Biochemist: The target is a nuclear transport factor 2 family protein from Allomuricauda.

Target sequence: MGKIRISKQIILFIGVIAITSCASSTDQKQLDKEMVLQTLKKFDDAVIERDEATLNALTATNLSYGHSSGKIQEKAEFVDDVVNGSFQFVSITNDNQSVNISENVAIVRHILSADATNAGQPAKVHIGIIMVFQLDENDKMVLLARQAYRLPS

Starting nanobody, numbered sequentially along the chain: QVQLQESGGGLVQPGGSLRLSCAASGRTLSEFTTSWFRQAPGKEREFVAVAQWSVGVPFYADSVQGRFTVSRDDAKNTVYLQMNSLKPEDTAVYYCAIDIDLDGIGGYDYWGQGTQVTVSS

Structure prediction before any mutation:
Amino acid sequence: MGKIRISKQIILFIGVIAITSCASSTDQKQLDKEMVLQTLKKFDDAVIERDEATLNALTATNLSYGHSSGKIQEKAEFVDDVVNGSFQFVSITNDNQSVNISENVAIVRHILSADATNAGQPAKVHIGIIMVFQLDENDKMVLLARQAYRLPS
Amino acid sequence: QVQLQESGGGLVQPGGSLRLSCAASGRTLSEFTTSWFRQAPGKEREFVAVAQWSVGVPFYADSVQGRFTVSRDDAKNTVYLQMNSLKPEDTAVYYCAIDIDLDGIGGYDYWGQGTQVTVSS
């Protein structure tokens, strides 16, 4: 009589503990889309403003910055070209944007359109972009890789 | 790897015309930004004209607007600078340059060796 009632209550208590333990261990460390898009906005603004300190803070030490020509820049060359180069962005628009997150990595795709100057003369950009952001060891989001590619004609 | 070869320079009288050529090997010019620059003795190199073939109409320096025209011949992979109503002030070495990156940053990647234009009576 008493053993059966106690056994039923014990079974329900054990079931609740197991469910709670599984749920608490899995979800707290993922990037979110808002964090990625805020970092992207800061990066684009730093490119427009030629802000060396912000560009260095938002890019990985091992940055791989690829151009549509096949040229690939490391961090130091990329930052120097943005700050001191002849090409200067005036405005940036990112269209058809997608963000895919896997653990500490985010992949962004969009169509970049820009007004710019090159050696003081009007220039335009219209091109496909993939960007890879990651959280570093200090929980800072940085650009790890970027590739530009020609759009279909 | 791209190589650029300018030609068509020479001596011409004021009011005359010349057509400069910029022939490329290795890559198709229609895919890139092509520009003309010039440098007179003792002066800094200055912009003359630019064409972004995929995204707009050519743009010209004020000093040459209405006198100079940029065009291309895709079959010859060649860009032209047609120079009309030439003035002594147009005397310079003329360079073509290309920017092979369509995404900005990096400036002009390849330059020709230049061709001399001399405008004098």

Structural biologist: All structures and outcomes here are computed predictions, and none rests on a measurement of binding.

Biochemist: The first step is D103G+G104N, in the nanobody's CDR3. What do the original residues touch?

Structural biologist: D103 forms a salt bridge with target R146, hydrogen-bonds to H67 and lies against I127 and A148. G104 only grazes H67, F87, F89 and V125. Predicted affinity is far lower, and no reliable pose emerges. Losing the carboxylate is a plausible cause, though the asparagine may contribute.

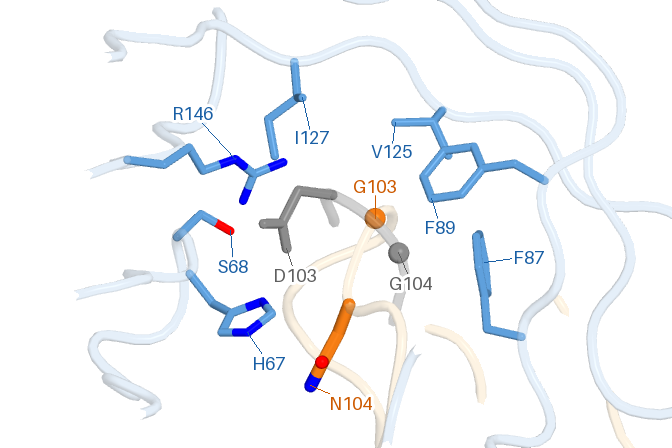
D103G+G104N near target H67, F87 and R146, with old side chains gray, new ones orange and target residues blue. Here and below, any dashes link polar atoms that lie close in one sampled model; the description keeps to bonds found in a majority of the models.

Biochemist: What about D101T, also in CDR3?

Structural biologist: D101 rests against target H67 and hydrogen-bonds to S69. The mutation is predicted to impair binding, and the complex becomes uncertain. Threonine, neutral and branched near the backbone, probably cannot reproduce the aspartate's polar fit.

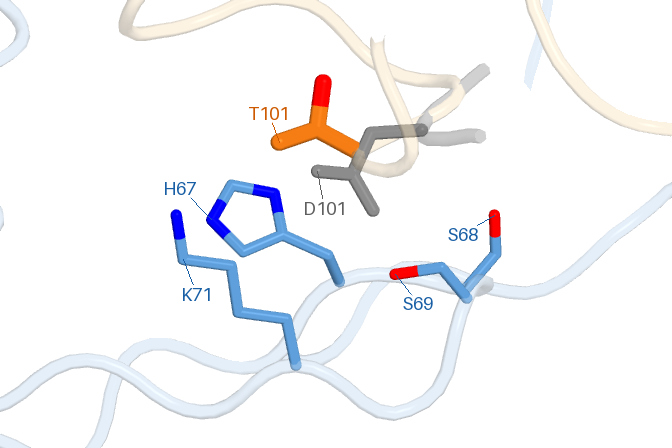
D101T beside target H67, S68, S69 and K71.

Biochemist: And D103L+Y108L?

Structural biologist: D103 pairs with target R146 and H67, while Y108, further along CDR3, leans on target N118. This is a much poorer predicted binder, with no dependable placement. Leucine resembles aspartate in shape but offers neither charge nor hydrogen bonding, which may matter alongside the loss of the tyrosine.

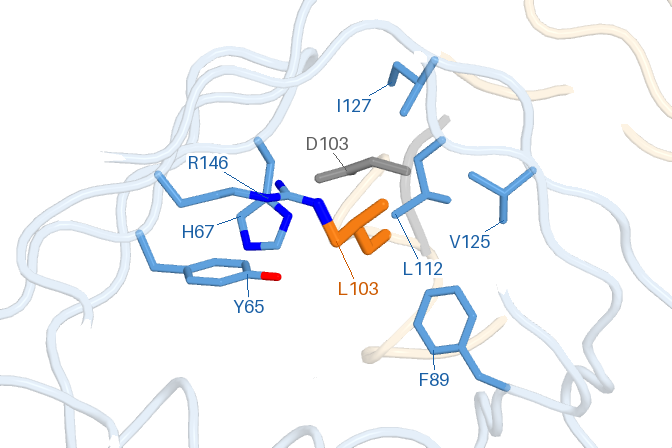
D103L among target H67, V125, I127 and R146.

Biochemist: What does D103E do?

Structural biologist: It lengthens the acid facing target R146 and H67. Predicted affinity is higher, making this the current lead. E103 keeps the salt bridge and the H67 hydrogen bond, bonds to the S68 backbone and touches V125, I127 and A148. Nearby, binder I105 trades target Y65, F78 and D81 for K71, and the G107 backbone bonds to target S86. The extra reach may let the loop resettle without giving up its charge pair.

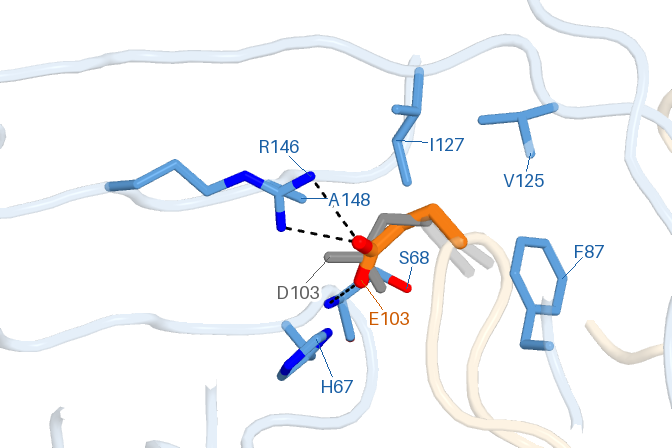
D103E with target H67, S68, I127 and R146.

Biochemist: How does I100L+G104R fare on that lead?

Structural biologist: In CDR3, I100 sits against target S69, and G104 brushes H67, D81, F87 and F89. The calculation strongly disfavors the pair and gives no trustworthy pose. The loop may not accommodate them in this background, but I cannot separate their effects.

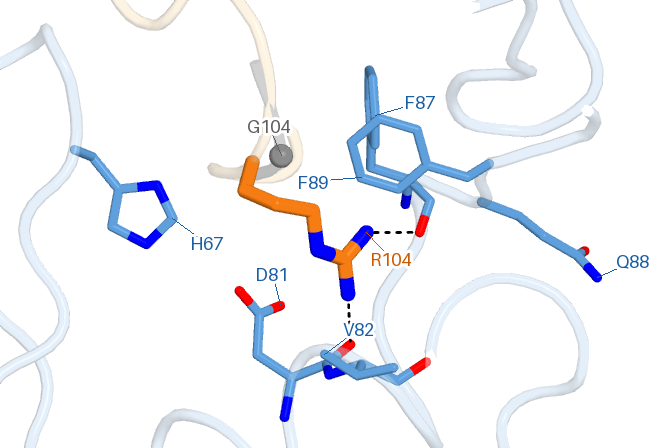
G104R near target H67, D81, F87 and F89.

Biochemist: Next comes E103D+G107I.

Structural biologist: E103 holds target R146, H67 and S68, and the G107 backbone hydrogen-bonds to S86 and N118. The variant is a better predicted binder and becomes the current lead. The restored D103 keeps those partners and adds a bond to the S68 side chain. I107 has no stable target contact, and N118 now bonds to the binder's G106 backbone, losing D99. Since glutamate was preferred earlier, isoleucine may reshape the loop to suit aspartate, though it is never tested alone.

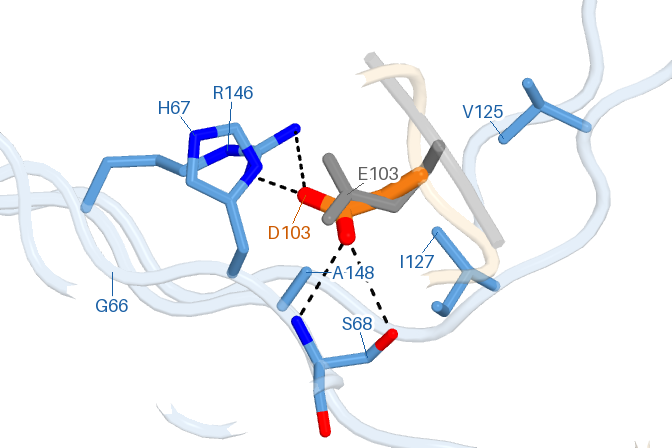
E103D with target H67, S68, I127 and R146.

Biochemist: What happens with F32Y+D103Y+G104S?

Structural biologist: F32, in CDR1, lies against target R150. D103 binds H67, S68 and R146, and G104 skims F87 and F89. Predicted affinity is much lower, and the binding mode is unresolved. A bulky neutral ring in place of the acid is my main suspect, with the caveat that other mutations accompany it.

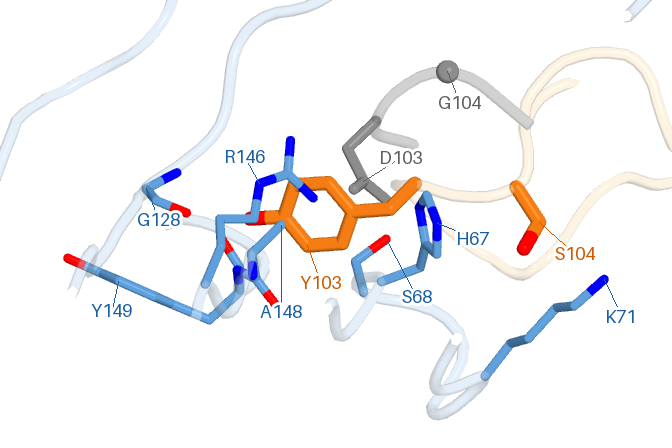
D103Y+G104S laid onto the earlier design's pose, near target H67, S68 and R146.

Biochemist: And F32Y+P58T?

Structural biologist: F32 again starts against target R150, while P58, in CDR2, has no lasting target contact. The calculation favors this pair, so both join the current lead. Y32 only grazes R150, T58 stays clear of the target, and binder V55 loses target K124. These contacts do not explain the gain.

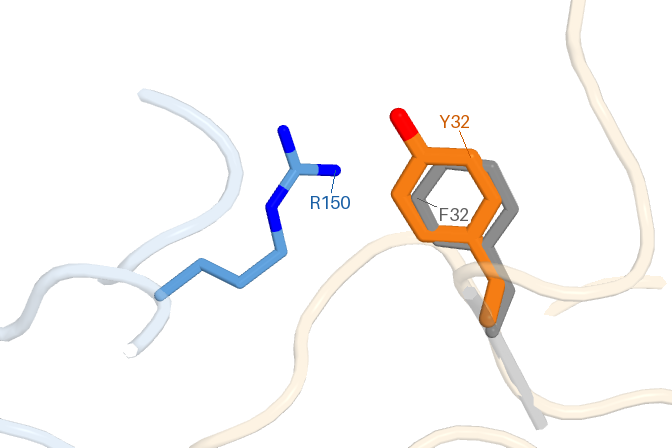
F32Y beside target R150.

Biochemist: What about V55Y+G106Y?

Structural biologist: V55, in CDR2, touches target H126, and the G106 backbone in CDR3 hydrogen-bonds to N118. Together the mutations are predicted to impair binding severely. Y55 spreads over target K124, V125 and H126 and bonds to the H126 backbone, while Y106 meets K71 and loses the N118 bond. The loop may need glycine's flexibility at 106, although either tyrosine could be responsible. Added contact alone is a poor guide.

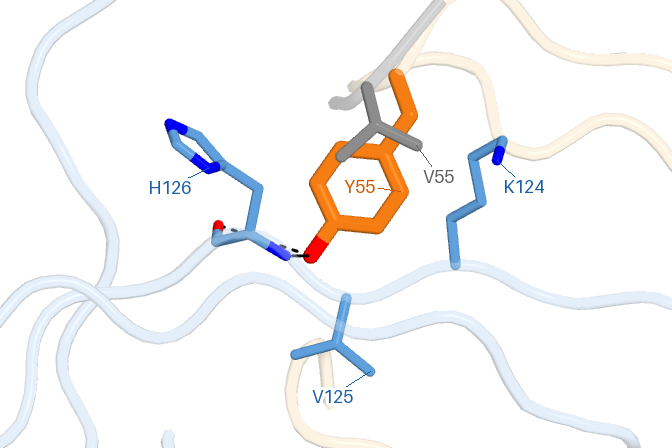
V55Y along target K124, V125 and H126.

Biochemist: How about E31W+Y108T?

Structural biologist: E31, in CDR1, forms a salt bridge with target R150, and Y108 lightly touches N118. The result is a poorer predicted binder. W31 rests on R150 without the charge pairing, and T108 has no steady partner. The indole may fit badly, or threonine may be too short to do the tyrosine's job.

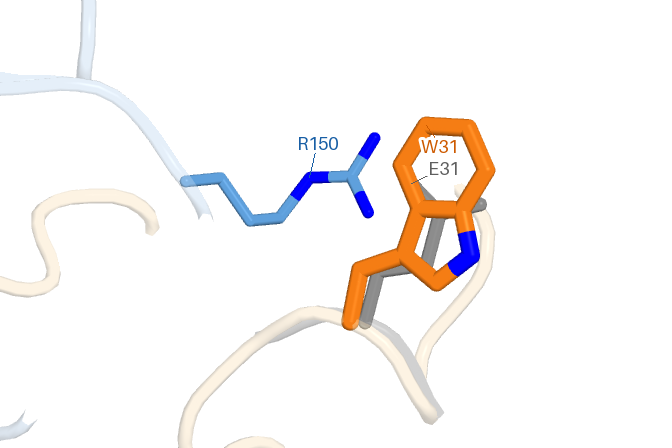
E31W beside target R150.

Biochemist: Then V50Y+L102P?

Structural biologist: V50, in CDR2, makes no persistent target contact. L102, in CDR3, hydrogen-bonds through its backbone to target S68 and lays its side chain against R150. Predicted affinity is far lower, without a credible pose. Proline lacks an amide hydrogen and constrains the backbone, so it could disturb the S68 contact. The bulk of Y50 might also interfere.

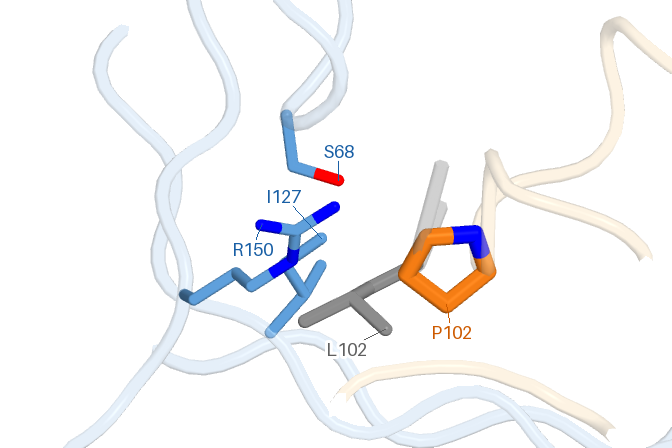
L102P near target S68, I127 and R150.

Biochemist: What does V55S+F59Y+L102R give?

Structural biologist: In CDR2, V55 touches target H126 and F59 touches P122, while L102 contacts S68 and R150. This combination is heavily disfavored by the calculation, which finds no convincing arrangement. Arginine at 102 would bring positive charge near target R150, a possible repulsion, and the CDR2 mutations make a nonpolar surface more polar.

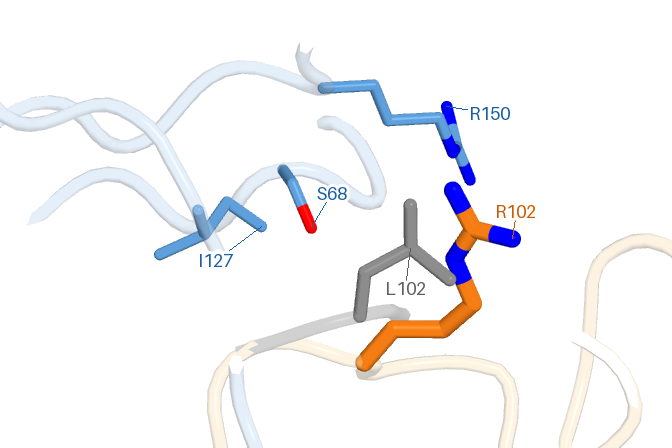
L102R near target S68, I127 and R150.

Biochemist: And E31L+G104R?

Structural biologist: E31 has its salt bridge to target R150, and G104 only brushes F87. The pair is predicted to improve binding and enters the current lead. L31 lies against R150, while R104 lies against H67 and F87 and forms a salt bridge with D81. Binder I105 moves from target H67 and K71 to F87 and N118, L102 gains I127, and V55 loses H126.

Arginine seems well suited to the space, offering a long stem for the rings and a charged tip for the acid, though L31 may share the credit. Its different fate alongside I100L suggests a dependence on context, as that design also had E103 and G107.

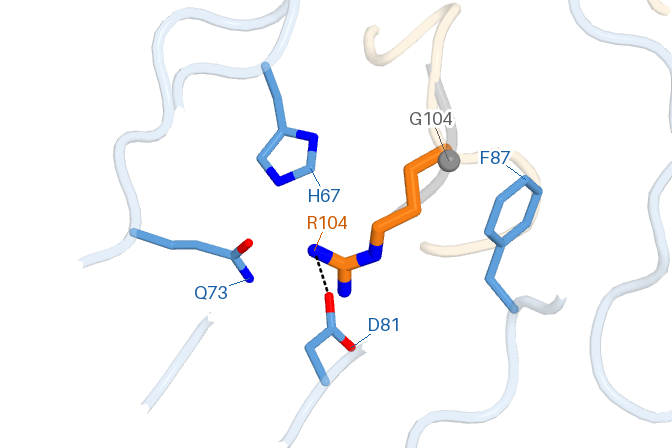
G104R with target H67, Q73, D81 and F87.

Biochemist: What about S54D+D99S+I100L?

Structural biologist: Neither S54 in CDR2 nor D99 in CDR3 has a stable target contact, and I100 sits against target S69. Predicted affinity is higher, and all three pass into the current lead. D54 grazes target H126, S99 has no steady partner, and L100 only skims S68 and S69. In CDR2, V55 regains H126 and F59 gains A123 and K124, while Q52 and V57 lose packing there. The benefit may be indirect, through loop positioning. Evidently L100 and R104 can coexist in this background.

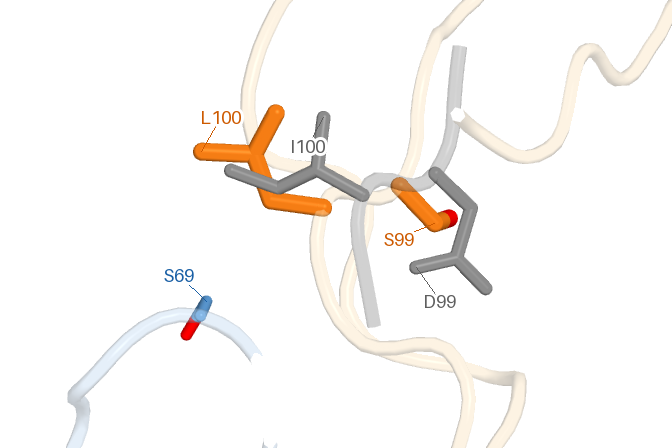
I100L+D99S near target S69.

Biochemist: How does L31E+D103E+R104I do?

Structural biologist: L31 just reaches target R150. D103 engages H67, S68, I127, A148 and R146, and R104 contacts H67 and F87 and pairs with D81. The variant is a far poorer predicted binder and is set aside. E31 makes a backbone bond to R150 without recovering the salt bridge. E103 keeps R146, H67 and I127 but loses S68 and A148, and I104 retains only H67. Binder D101 also loses its salt bridge to target K71. Since glutamate at 103 once helped, I suspect the lost arginine or a changed loop fit.

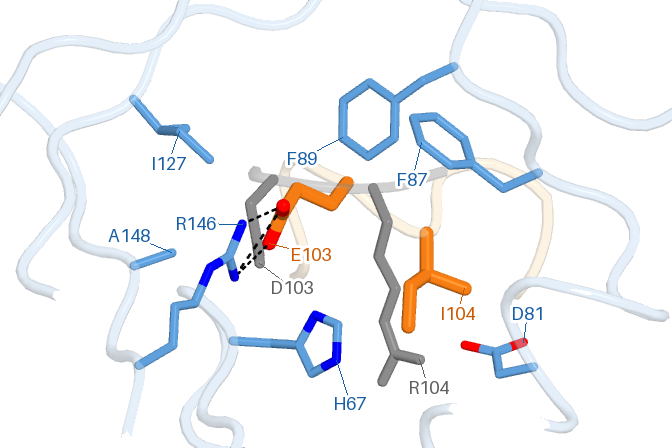
D103E+R104I among target H67, D81, F87 and R146.

Biochemist: And D101E+Y108S?

Structural biologist: D101 touches target H67, hydrogen-bonds to the side chain and backbone of S69, and pairs with K71. Y108 hydrogen-bonds to N118. These mutations are predicted to impair binding greatly, so the current lead stands. E101 keeps H67 and S69 but loses K71, as does binder D109, and S108 has no steady contact. The longer acid may misalign the charges around K71, with the missing tyrosine perhaps adding to the cost.

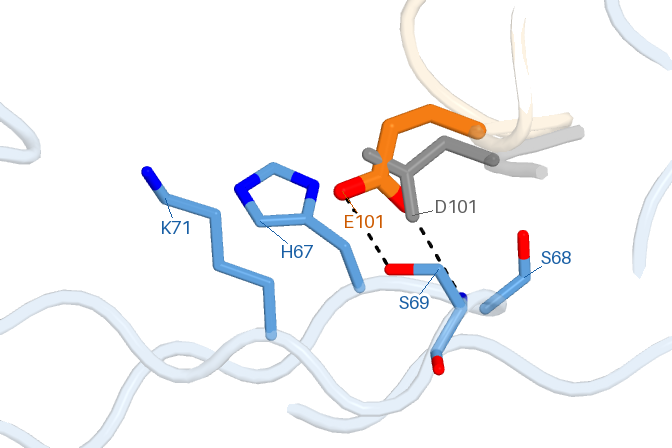
D101E beside target H67, S69 and K71.

Biochemist: What about Y108L+D109S?

Structural biologist: At the end of CDR3, Y108 bonds to target N118 and D109 forms a salt bridge with K71. The calculation disfavors the change. Neither new residue holds a target contact, and the binder's D101 loses K71 while I105 loses N118. This end of the loop probably supports the contacts further in.

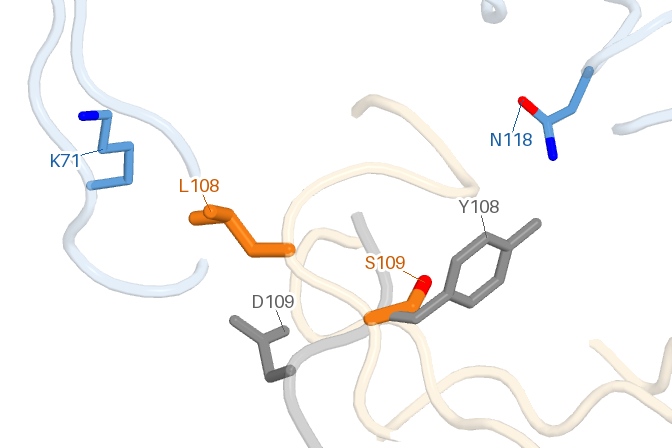
Y108L+D109S near target K71 and N118.

Biochemist: Which design is best overall?

Structural biologist: The lead established by S54D+D99S+I100L, which also carries E31L, F32Y, P58T, G104R and G107I, with aspartate back at 103. It is a far better predicted binder than the starting nanobody, and its modelled interface is confident.

Final sequence: QVQLQESGGGLVQPGGSLRLSCAASGRTLSLYTTSWFRQAPGKEREFVAVAQWDVGVTFYADSVQGRFTVSRDDAKNTVYLQMNSLKPEDTAVYYCAISLDLDRIGIYDYWGQGTQVTVSS

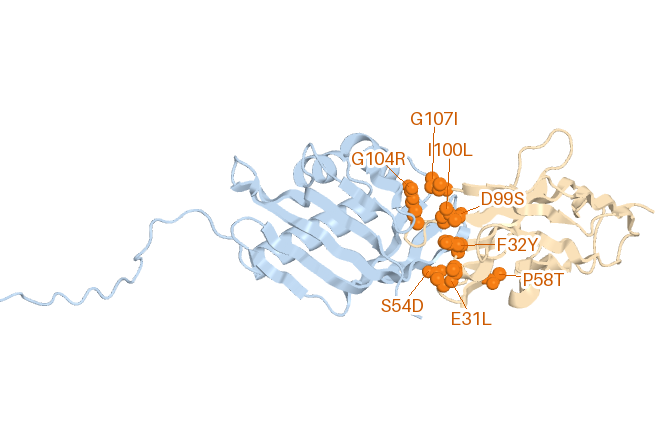
The final complex, with the target pale blue, the binder pale orange and side chains that differ from the start as orange spheres.

Biochemist: So what does this target want from a binder?

Structural biologist: The predictions favor a CDR3 with well-placed charges. Binder position 103 needs an acid facing target R146 and H67, with the preferred length depending on the surrounding loop. Aspartate suits 101, beside target S69 and K71, and D109 also pairs with K71. Leucine at 102 lies against R150 while its backbone bonds to S68. Arginine at 104 can reach D81 and F87 in a suitable background, and I105 and Y108 cover N118. Outside CDR3, the binder's F47, Q52, V55, F59 and Y60 follow the target stretch from Q121 to H126 through nonpolar packing and backbone hydrogen bonds.

The calculations argue against neutral residues at 103, threonine or glutamate at 101, proline or arginine at 102, tyrosines at 55 and 106 together, and replacing Y108. Most of those warnings come from combined mutations, so they are less certain for any single residue.